Mutating a minibinder against an ABM domain-containing protein

A helical surface that mixes methionines and other hydrophobic side chains with amides and charges poses a double problem. A binder has to cover the greasy groups closely while offering partners to any polar groups it takes out of water. Here that surface belonged to an ABM domain-containing protein from an Alphaproteobacteria bacterium, and the binder was an 87-residue minibinder.

Target sequence: MYQVTITNTFPSDSDCDMFIMVLQQQWPNFINRLPEARMDIFRSEKDQNVMQASWTFQSKEQAAEMQAIADHIILPYRKKLMPKVVRFEGEFVATVSESEN

Starting binder sequence: MEPLLRSILKLYRKTVAPDSPDARASQRAIDRGAPTDEMIALARRLLDAIDRRYDRLSPDFKHQYDILLDVYPDAVAFNEAEKAANQ

Predicted starting complex, target first:
């Protein structure tokens, strides 16, 4: 299991709104090429011009495949909306949960 | 298609009319999960109404309209490809 988290800070709240709409409009037609991948979209409570796309993949290779698709269907809109981007990538290590009794 | 129509309707209400027959029809289509072809047609009508006022839009609203207008043909193309794949 491999995670990619992309935090975008847009010039305005409206640009953030538009990018969230773009993600929801474009990805449903392509996400089936990424078996068992999941994207969750979050908006910052503190700053409405900040959002995060949180991806969970089966592998690092699947994350690279996502990026190749995104270069075609998302990148044109990034170029227009001009977010500042902070990216995190990592392998799954552990889940912390309530102790079993 | 629903996310695109919601965004277009939001801009339409701010720039054309907060209430109109087209705005009400668009909201009803969103609420009942109308077929994609119906939502595409409604989106076109709202975009055309905003376009008629384009020169009077603030720079921020022009920017929003330009993004929506770029997404719209993608939505149409995806719908046409889906229909062809299902034949």
């Amino acid at each position: 299991m491999y995670q990619v988290t992309i935090t975008n800070t847009f010039p305005s709240d409206s640009d953030c709104d538009m990018f969230i709409m773009v993600l929801q409009q474009q990805w449903p037609n392509f996400i089936n090429r990424l078996p068992e991948a999941r994207m969750d979209i979050f908006r910052s409570e503190k700053d409405q011009n900040v959002m995060q796309a949180s991806w969970t993949f089966q592998s690092k290779e699947q994350a690279a495949e996502m990026q190749a698709i995104a270069d075609h269907i998302i990148l044109p809109y990034r170029k227009k909306l001009m977010p500042k981007v902070v990216r995190f990538e990592g392998e799954f290590v552990a889940t912390v949960s309530e102790s079993e009794n | 298609m629903e996310p695109l129509l919601r965004s277009i309707l939001k801009l339409y209400r701010k720039t054309v009319a907060p209430d109109s027959p087209d705005a009400r029809a668009s909201q009803r289509a969103i609420d009942r999960g109308a077929p994609t072809d119906e939502m595409i047609a409604l989106a076109r009508r709202l975009l055309d109404a905003i376009d008629r006022r384009y020169d009077r839009l603030s720079p921020d609203f022009k920017h929003q309209y330009d993004i929506l207008l770029d997404v719209y043909p993608d939505a149409v193309a995806f719908n046409e490809a889906e229909k062809a794949a299902n034949q």

The structures and binding effects described here may be plausible, but all were computed and none was measured.

The starting binder met the target with two helices. From helix 1, Pro3, Leu4 and Ser7 lay against a target patch of Met21, Gln24 and Gln25, while Lys10 formed a salt bridge with target Asp17. Helix 4, from His63 to Phe78, ran past the target's Asp15, Met18, Tyr77, Lys80 and Phe30, among others. Each mutant was made from the current lead, the best binder so far, and compared with it.

1. The mutant p.His63Tyr scored below the starting design. His63, on helix 4, had formed a hydrogen bond with target Asp15. Tyrosine instead rested against the target's Lys80 and Leu81 and hydrogen-bonded to their backbone. The new contacts apparently did not repay the loss of a polar partner for the aspartate, and histidine was kept.

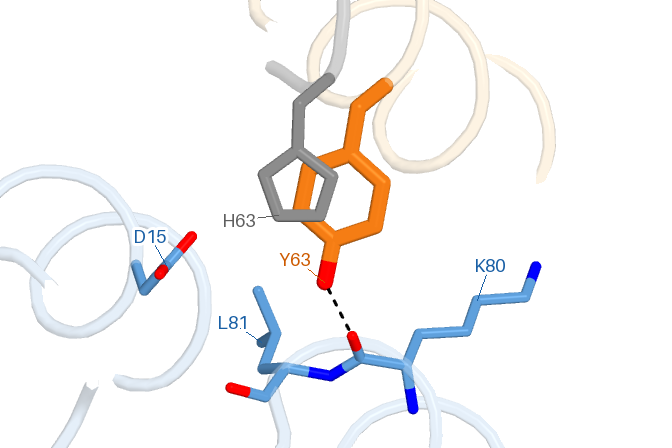
The p.His63Tyr site with target Asp15, Lys80 and Leu81; in the close-ups, old side chains are gray, new ones orange and target residues blue. Each close-up shows one of several predicted models, with close polar atoms joined by dashes; only those that persist from model to model count as bonds in the text.

2. Together, p.Glu2Thr + p.Pro35Ser were predicted to strengthen binding. Glu2, at the start of helix 1, had no lasting contact with the target, and threonine only grazed target Gln25. Position 35, in a loop, made no regular contact as either proline or serine. The contacts did not explain the gain, and neither mutation could be credited alone. Both were carried into the current lead.

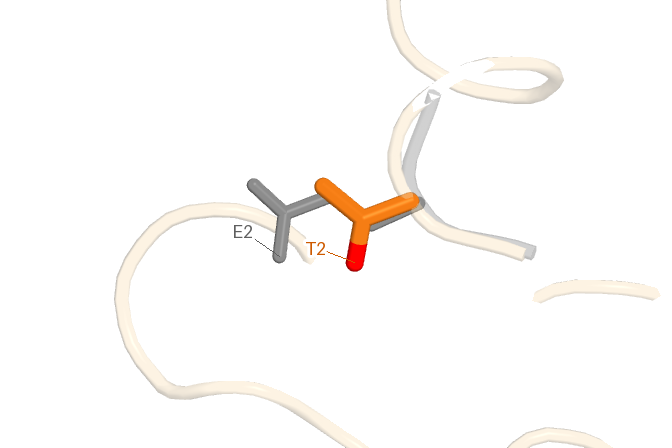
The p.Glu2Thr site, with no target residue near enough to draw.

3. With p.Ile67Phe, the binder scored above the current lead. Ile67, on helix 4, had touched the target's Met18, Lys80 and Leu81. Phenylalanine kept these and also reached target Val22 and Tyr77. The broad ring probably filled this largely hydrophobic hollow better, enough to outweigh contacts lost between Leu68 and target Met18, and between Val71 and target Met21 and Gln25. Phe67 joined the current lead.

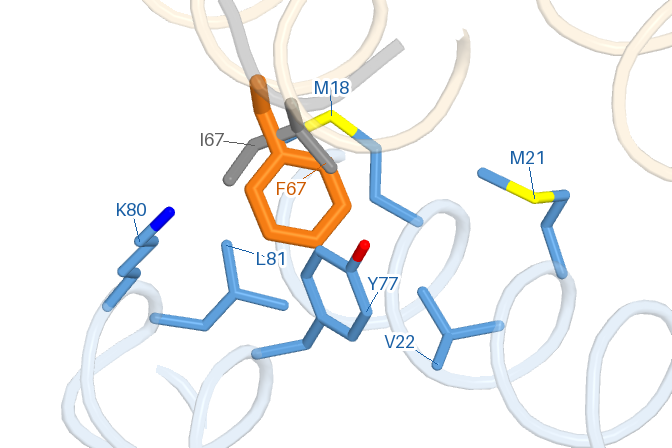
The p.Ile67Phe site among target Met18, Met21, Val22, Tyr77, Lys80 and Leu81.

4. The pair p.Pro3Glu + p.Asp70Pro was predicted to weaken binding. Pro3 had lain against target Gln24 and Gln25, whereas glutamate touched only Gln24, and the binder's Leu4 also lost Gln25. On helix 4, Pro70 had a backbone hydrogen bond to target Tyr77 but gave up the aspartate's salt bridge with target Lys80. Proline also tends to strain the interior of a helix. Either mutation could have been responsible, and neither was retained.

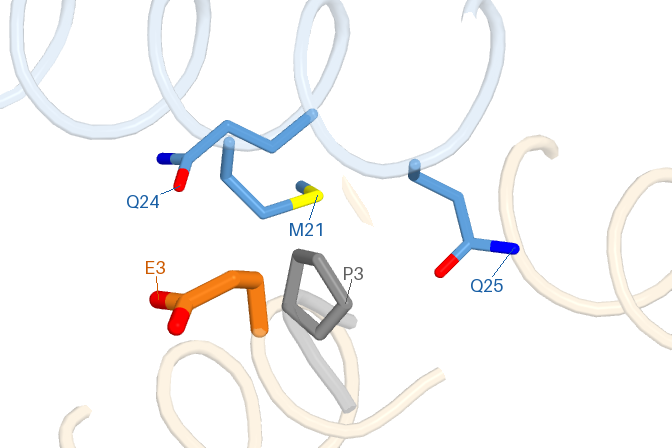
The p.Pro3Glu site beside target Met21, Gln24 and Gln25.

5. Next, p.Val71Trp scored far below the current lead. Val71, on helix 4, had touched target Tyr77, and tryptophan spread further, onto the target's Met21, Val22 and Gln25. Meanwhile the binder's Leu4 lost its side-chain contacts with Met21 and Gln25. The bulky indole seemed to crowd helix 1 off a shared patch, so a contact gained should always be weighed against those displaced.

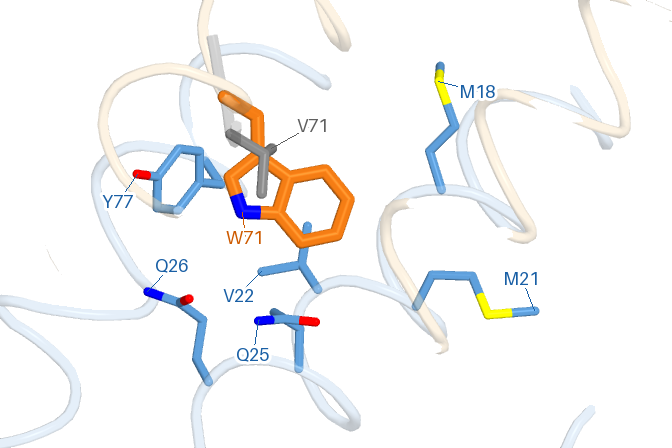
The p.Val71Trp site with target Met18, Met21, Val22, Gln25, Gln26 and Tyr77.

6. A large weakening of binding was predicted for p.Pro3Gly + p.Val71Ile. Glycine only brushed target Met21 and Gln25, where proline had sat against Gln24 and Gln25. Ile71 touched target Tyr77 just as valine had, and Leu4 again lost its packing against target Gln25. Glycine may have loosened the start of helix 1, or isoleucine may have been too large; the pair could not separate these explanations.

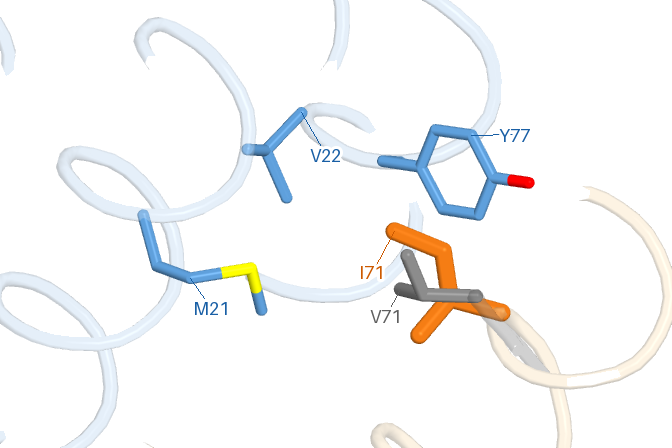
The p.Val71Ile site near target Met21, Val22 and Tyr77.

7. On its own, p.Pro3Trp scored far below the current lead. Tryptophan touched the same target residues as proline, Gln24 and Gln25. However, the neighboring Leu4 no longer rested on Gln25, which gained a hydrogen bond to the backbone of the binder's Met1. Proline suits the first turn of a helix, and its compact, rigid ring plausibly helped seat Leu4.

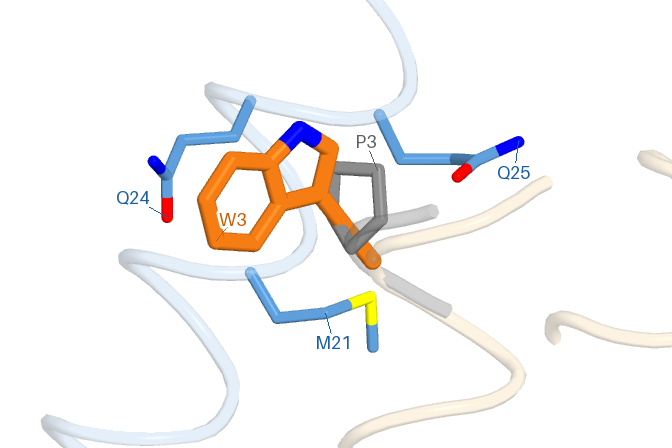
The p.Pro3Trp site facing target Met21, Gln24 and Gln25.

8. The mutation p.Leu4Thr was predicted to weaken binding greatly. Leu4, on helix 1, had covered target Met21 and Gln25 and made a backbone hydrogen bond to the latter. Threonine hydrogen-bonded to Gln25 but lost the packing against both. Although the binder's Val71 picked up Met21, a short polar side chain seemed a poor substitute for leucine's hydrocarbon surface.

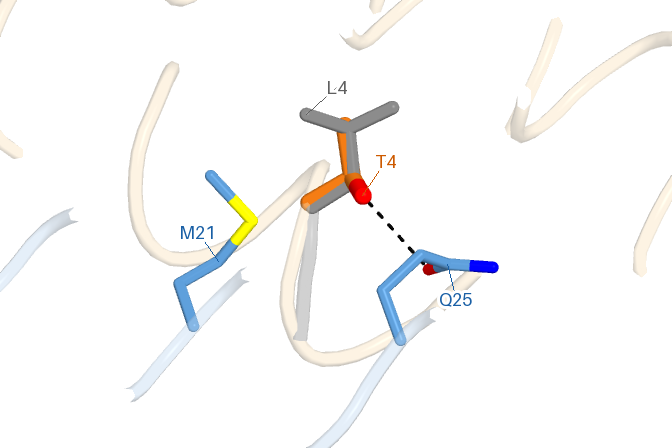
The p.Leu4Thr site next to target Met21 and Gln25.

9. At the same position, p.Leu4Ile scored below the current lead. Isoleucine preserved the packing against target Met21 and Gln25 and the backbone hydrogen bond, so the contacts alone did not account for the drop. It branches closer to the backbone than leucine and may have fitted less well. Its smaller penalty, compared with threonine, suggested that both hydrophobicity and shape mattered.

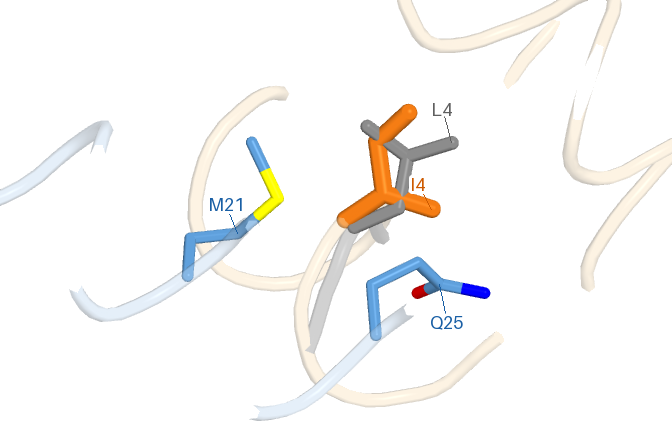
The p.Leu4Ile site next to target Met21 and Gln25.

10. For p.Asp60Glu + p.Gln64Met, both on helix 4, predicted binding was essentially unchanged. Asp60 had scarcely reached target Ser14, and the longer glutamate formed a hydrogen bond to it. Met64 kept glutamine's contact with Ser14 but lost target Met18, which the binder's Leu68 regained. Gains and losses may have cancelled, and the current lead stood.

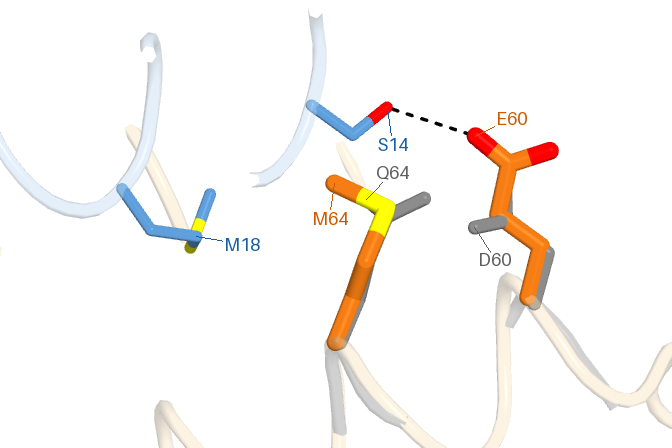
The p.Asp60Glu and p.Gln64Met sites with target Ser14 and Met18.

11. The double mutant p.His63Gln + p.Phe67Gln scored far below the current lead. It could not be placed reliably on the target, so no new contacts could be described. It had given up both the histidine that bonded to target Asp15 and the ring that filled the hollow around target Met18 and Tyr77. A polar amide would be expected to suit that hollow poorly, but neither mutation was tested alone.

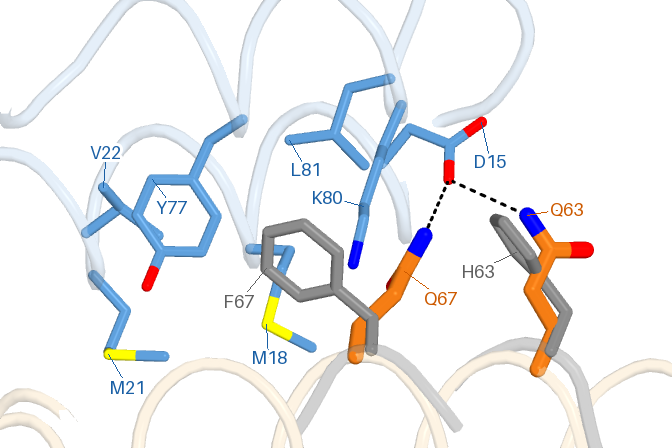
The p.His63Gln and p.Phe67Gln sites with target Asp15, Met18, Met21, Val22, Tyr77, Lys80 and Leu81.

12. The mutant p.Asp74Glu scored about level with the current lead. Asp74, on helix 4, had a hydrogen bond to target Tyr77. Glutamate kept it, leaned against the tyrosine and added a bond to target Gln26. Such exposed hydrogen bonds compete with water, which may be why the addition brought no evident benefit. Aspartate stayed.

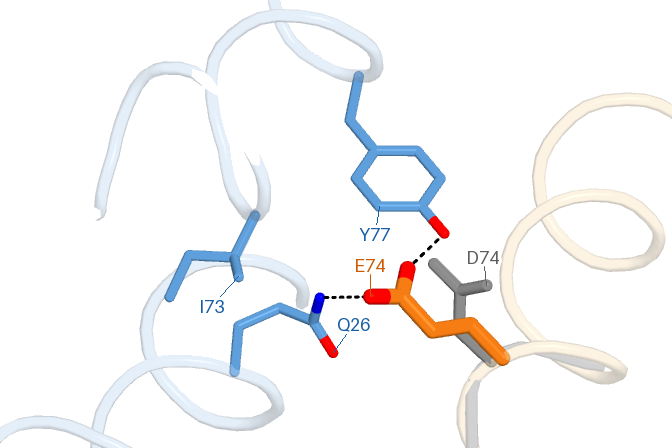
The p.Asp74Glu site with the target's Gln26, Ile73 and Tyr77.

13. Binding was predicted to strengthen with p.Pro73Asp. Neither side chain at this helix 4 position made lasting contact with the target. Around it, though, Leu68 regained target Met18, Val71 regained target Met21 and Asp74 bonded to target Gln26, while Gln64 lost target Ser14. Proline lacks the backbone NH needed for helical hydrogen bonding, so replacing it may have let the helix settle more favorably. Asp73 entered the current lead.

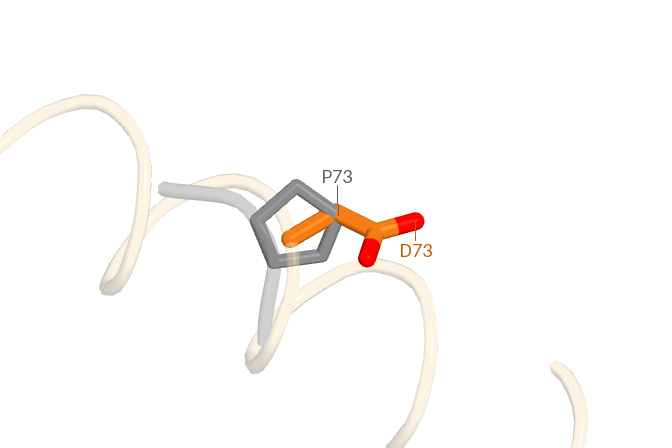
The p.Pro73Asp site, with no target residue close enough to show.

14. Combining p.Pro3Tyr + p.Leu4Gln gave a mutant that scored far below the current lead. Tyr3 still touched target Gln24 and Gln25, but Gln4 lost leucine's contact with target Met21 and its backbone bond to Gln25. Helix 4 also lost hydrogen bonds to the target's Tyr77 and Gln26, and its contact with target Phe30. The result agreed with the earlier single mutations at both positions, though the blame could not be divided.

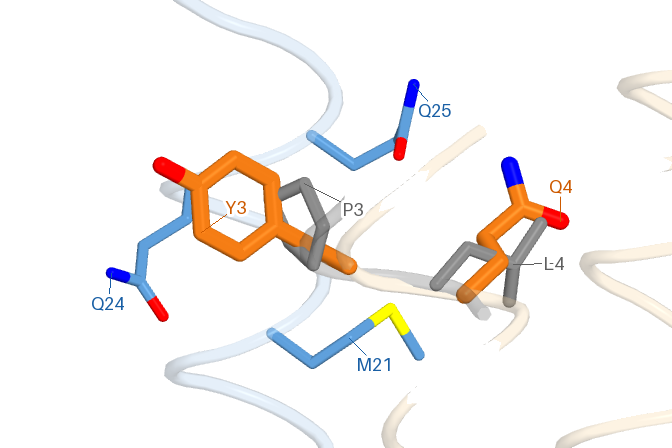
The p.Pro3Tyr and p.Leu4Gln sites against target Met21, Gln24 and Gln25.

15. With p.Thr15Asn, predicted binding hardly differed. This helix 1 position engaged the target with neither side chain, so exchanging one small polar group for another presumably left the interface alone. Threonine remained.

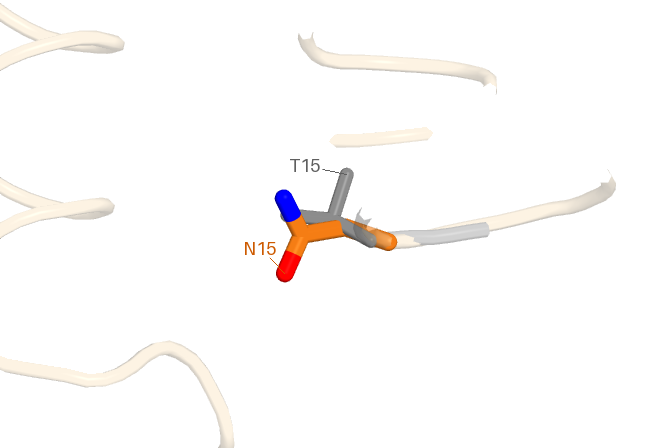
The p.Thr15Asn site, with no target residue within drawing range.

16. The mutation p.Lys10Arg scored on a par with the current lead. Lys10, on helix 1, had formed a salt bridge with target Asp17, whereas arginine carried the same charge but held no consistent contact. The bridge apparently contributed little, as is common for ion pairs exposed to solvent. Lysine was kept.

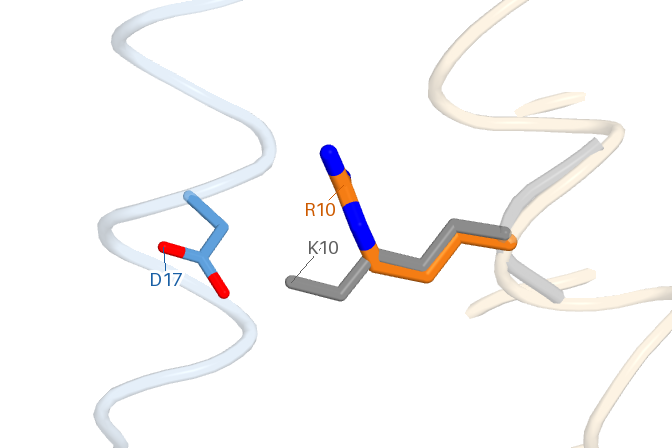
The p.Lys10Arg site near target Asp17.

17. Little change in binding was predicted for p.Ser7Glu + p.Asp74Glu. Glu7, on helix 1, kept serine's contact with target Met21 and reached target Asp17, bringing like charges together. Glu74 retained the hydrogen bonds to target Gln26 and Tyr77 and added packing against the ring. Since p.Asp74Glu had been neutral in an earlier lead, any repulsion at position 7 was probably mild. Neither mutation was adopted.

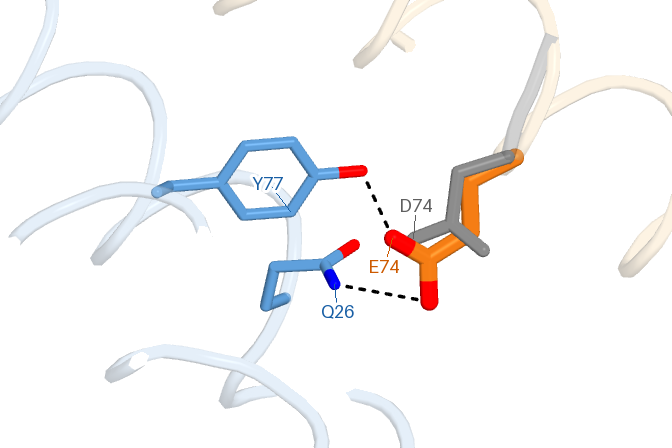
The p.Asp74Glu site with target Gln26 and Tyr77.

18. The mutant p.Lys10Asn scored about the same as the current lead. Asparagine removed both the positive charge and the salt bridge to target Asp17, with no regular contact in their place. Taken with the arginine result, this suggested that the ion pair was dispensable. The lead was unchanged.

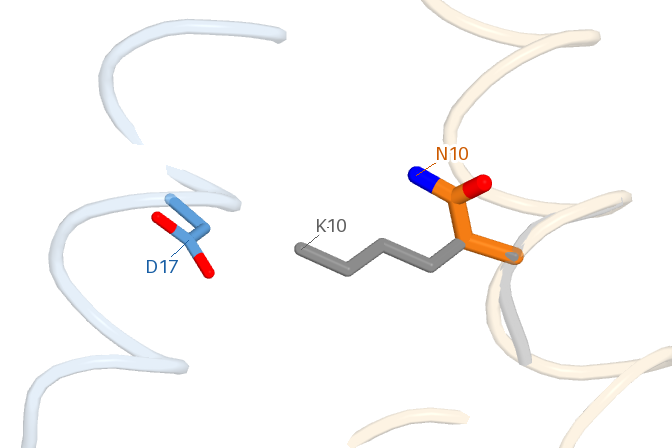
The p.Lys10Asn site near target Asp17.

19. The pair p.Ser7Ile + p.Leu68Asn was predicted to weaken binding severely. Ile7 added target Gln25 to serine's contact with target Met21, while Asn68, on helix 4, lost leucine's hold on target Met18. The binder shifted on the target: Leu4 lost its packing against Gln25, and hydrogen bonds from Asp70 to target Tyr77 and from Asp74 to target Gln26 disappeared. Crowding by the branched isoleucine or the loss of a hydrophobic support could each have caused this, and neither mutation was kept.

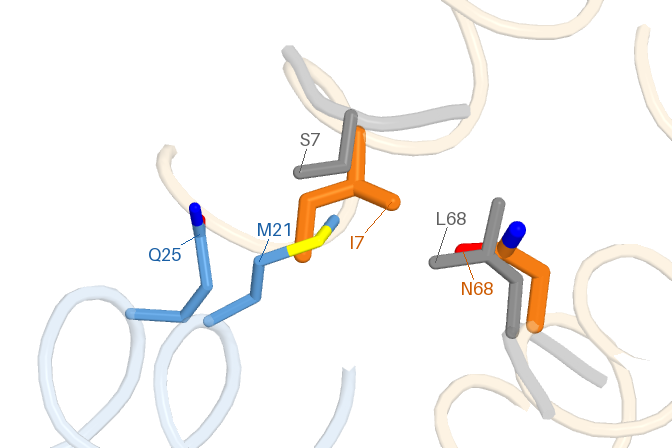
The p.Ser7Ile and p.Leu68Asn sites with target Met21 and Gln25, the old binder overlaid on the new pose.

The best design was mutant 13, carrying p.Glu2Thr + p.Pro35Ser + p.Ile67Phe + p.Pro73Asp. It scored far above the starting binder, and its interface was predicted with confidence.

Final binder sequence: MTPLLRSILKLYRKTVAPDSPDARASQRAIDRGASTDEMIALARRLLDAIDRRYDRLSPDFKHQYDFLLDVYDDAVAFNEAEKAANQ

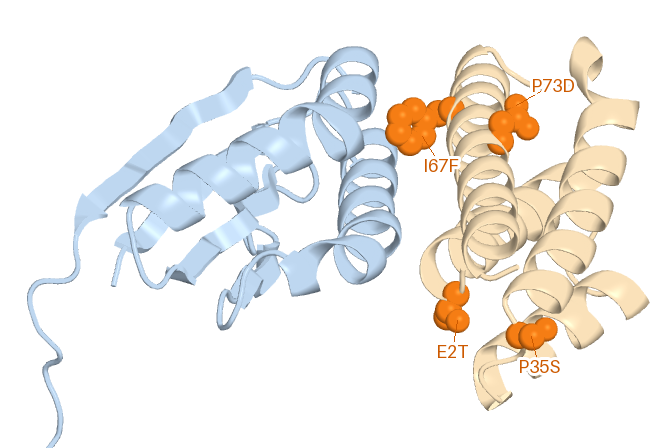
The whole final complex, with the target in pale blue, the binder in pale orange and side chains that differ from the start as orange spheres.

For this target, the predictions favored a closely fitted hydrophobic center. That meant an aromatic ring, Phe67, in the hollow lined by the target's Met18, Val22, Tyr77, Lys80 and Leu81, and a compact Val71 beside target Met21 and Tyr77. On helix 1, they favored a rigid Pro3 against target Gln24 and Gln25, followed by leucine specifically at position 4, over target Met21 and Gln25. The best model also set Leu68 against target Met18 and Phe78 against target Asn29 and Phe30, though neither was varied alone.

Among the polar positions, the predictions preferred His63, bonded to target Asp15, over tyrosine, and accepted either acidic residue at 74 beside target Gln26 and Tyr77. Asp70 paired with target Lys80, but its value was never isolated. Binder positions 10 and 15 tolerated the substitutions tried, and aspartate was favored over proline at 73, inside helix 4. The changes to avoid, by these predictions, were bulky rings at 3 or 71, polar or β-branched residues at 4, and combinations that put polar side chains at 67 or 68.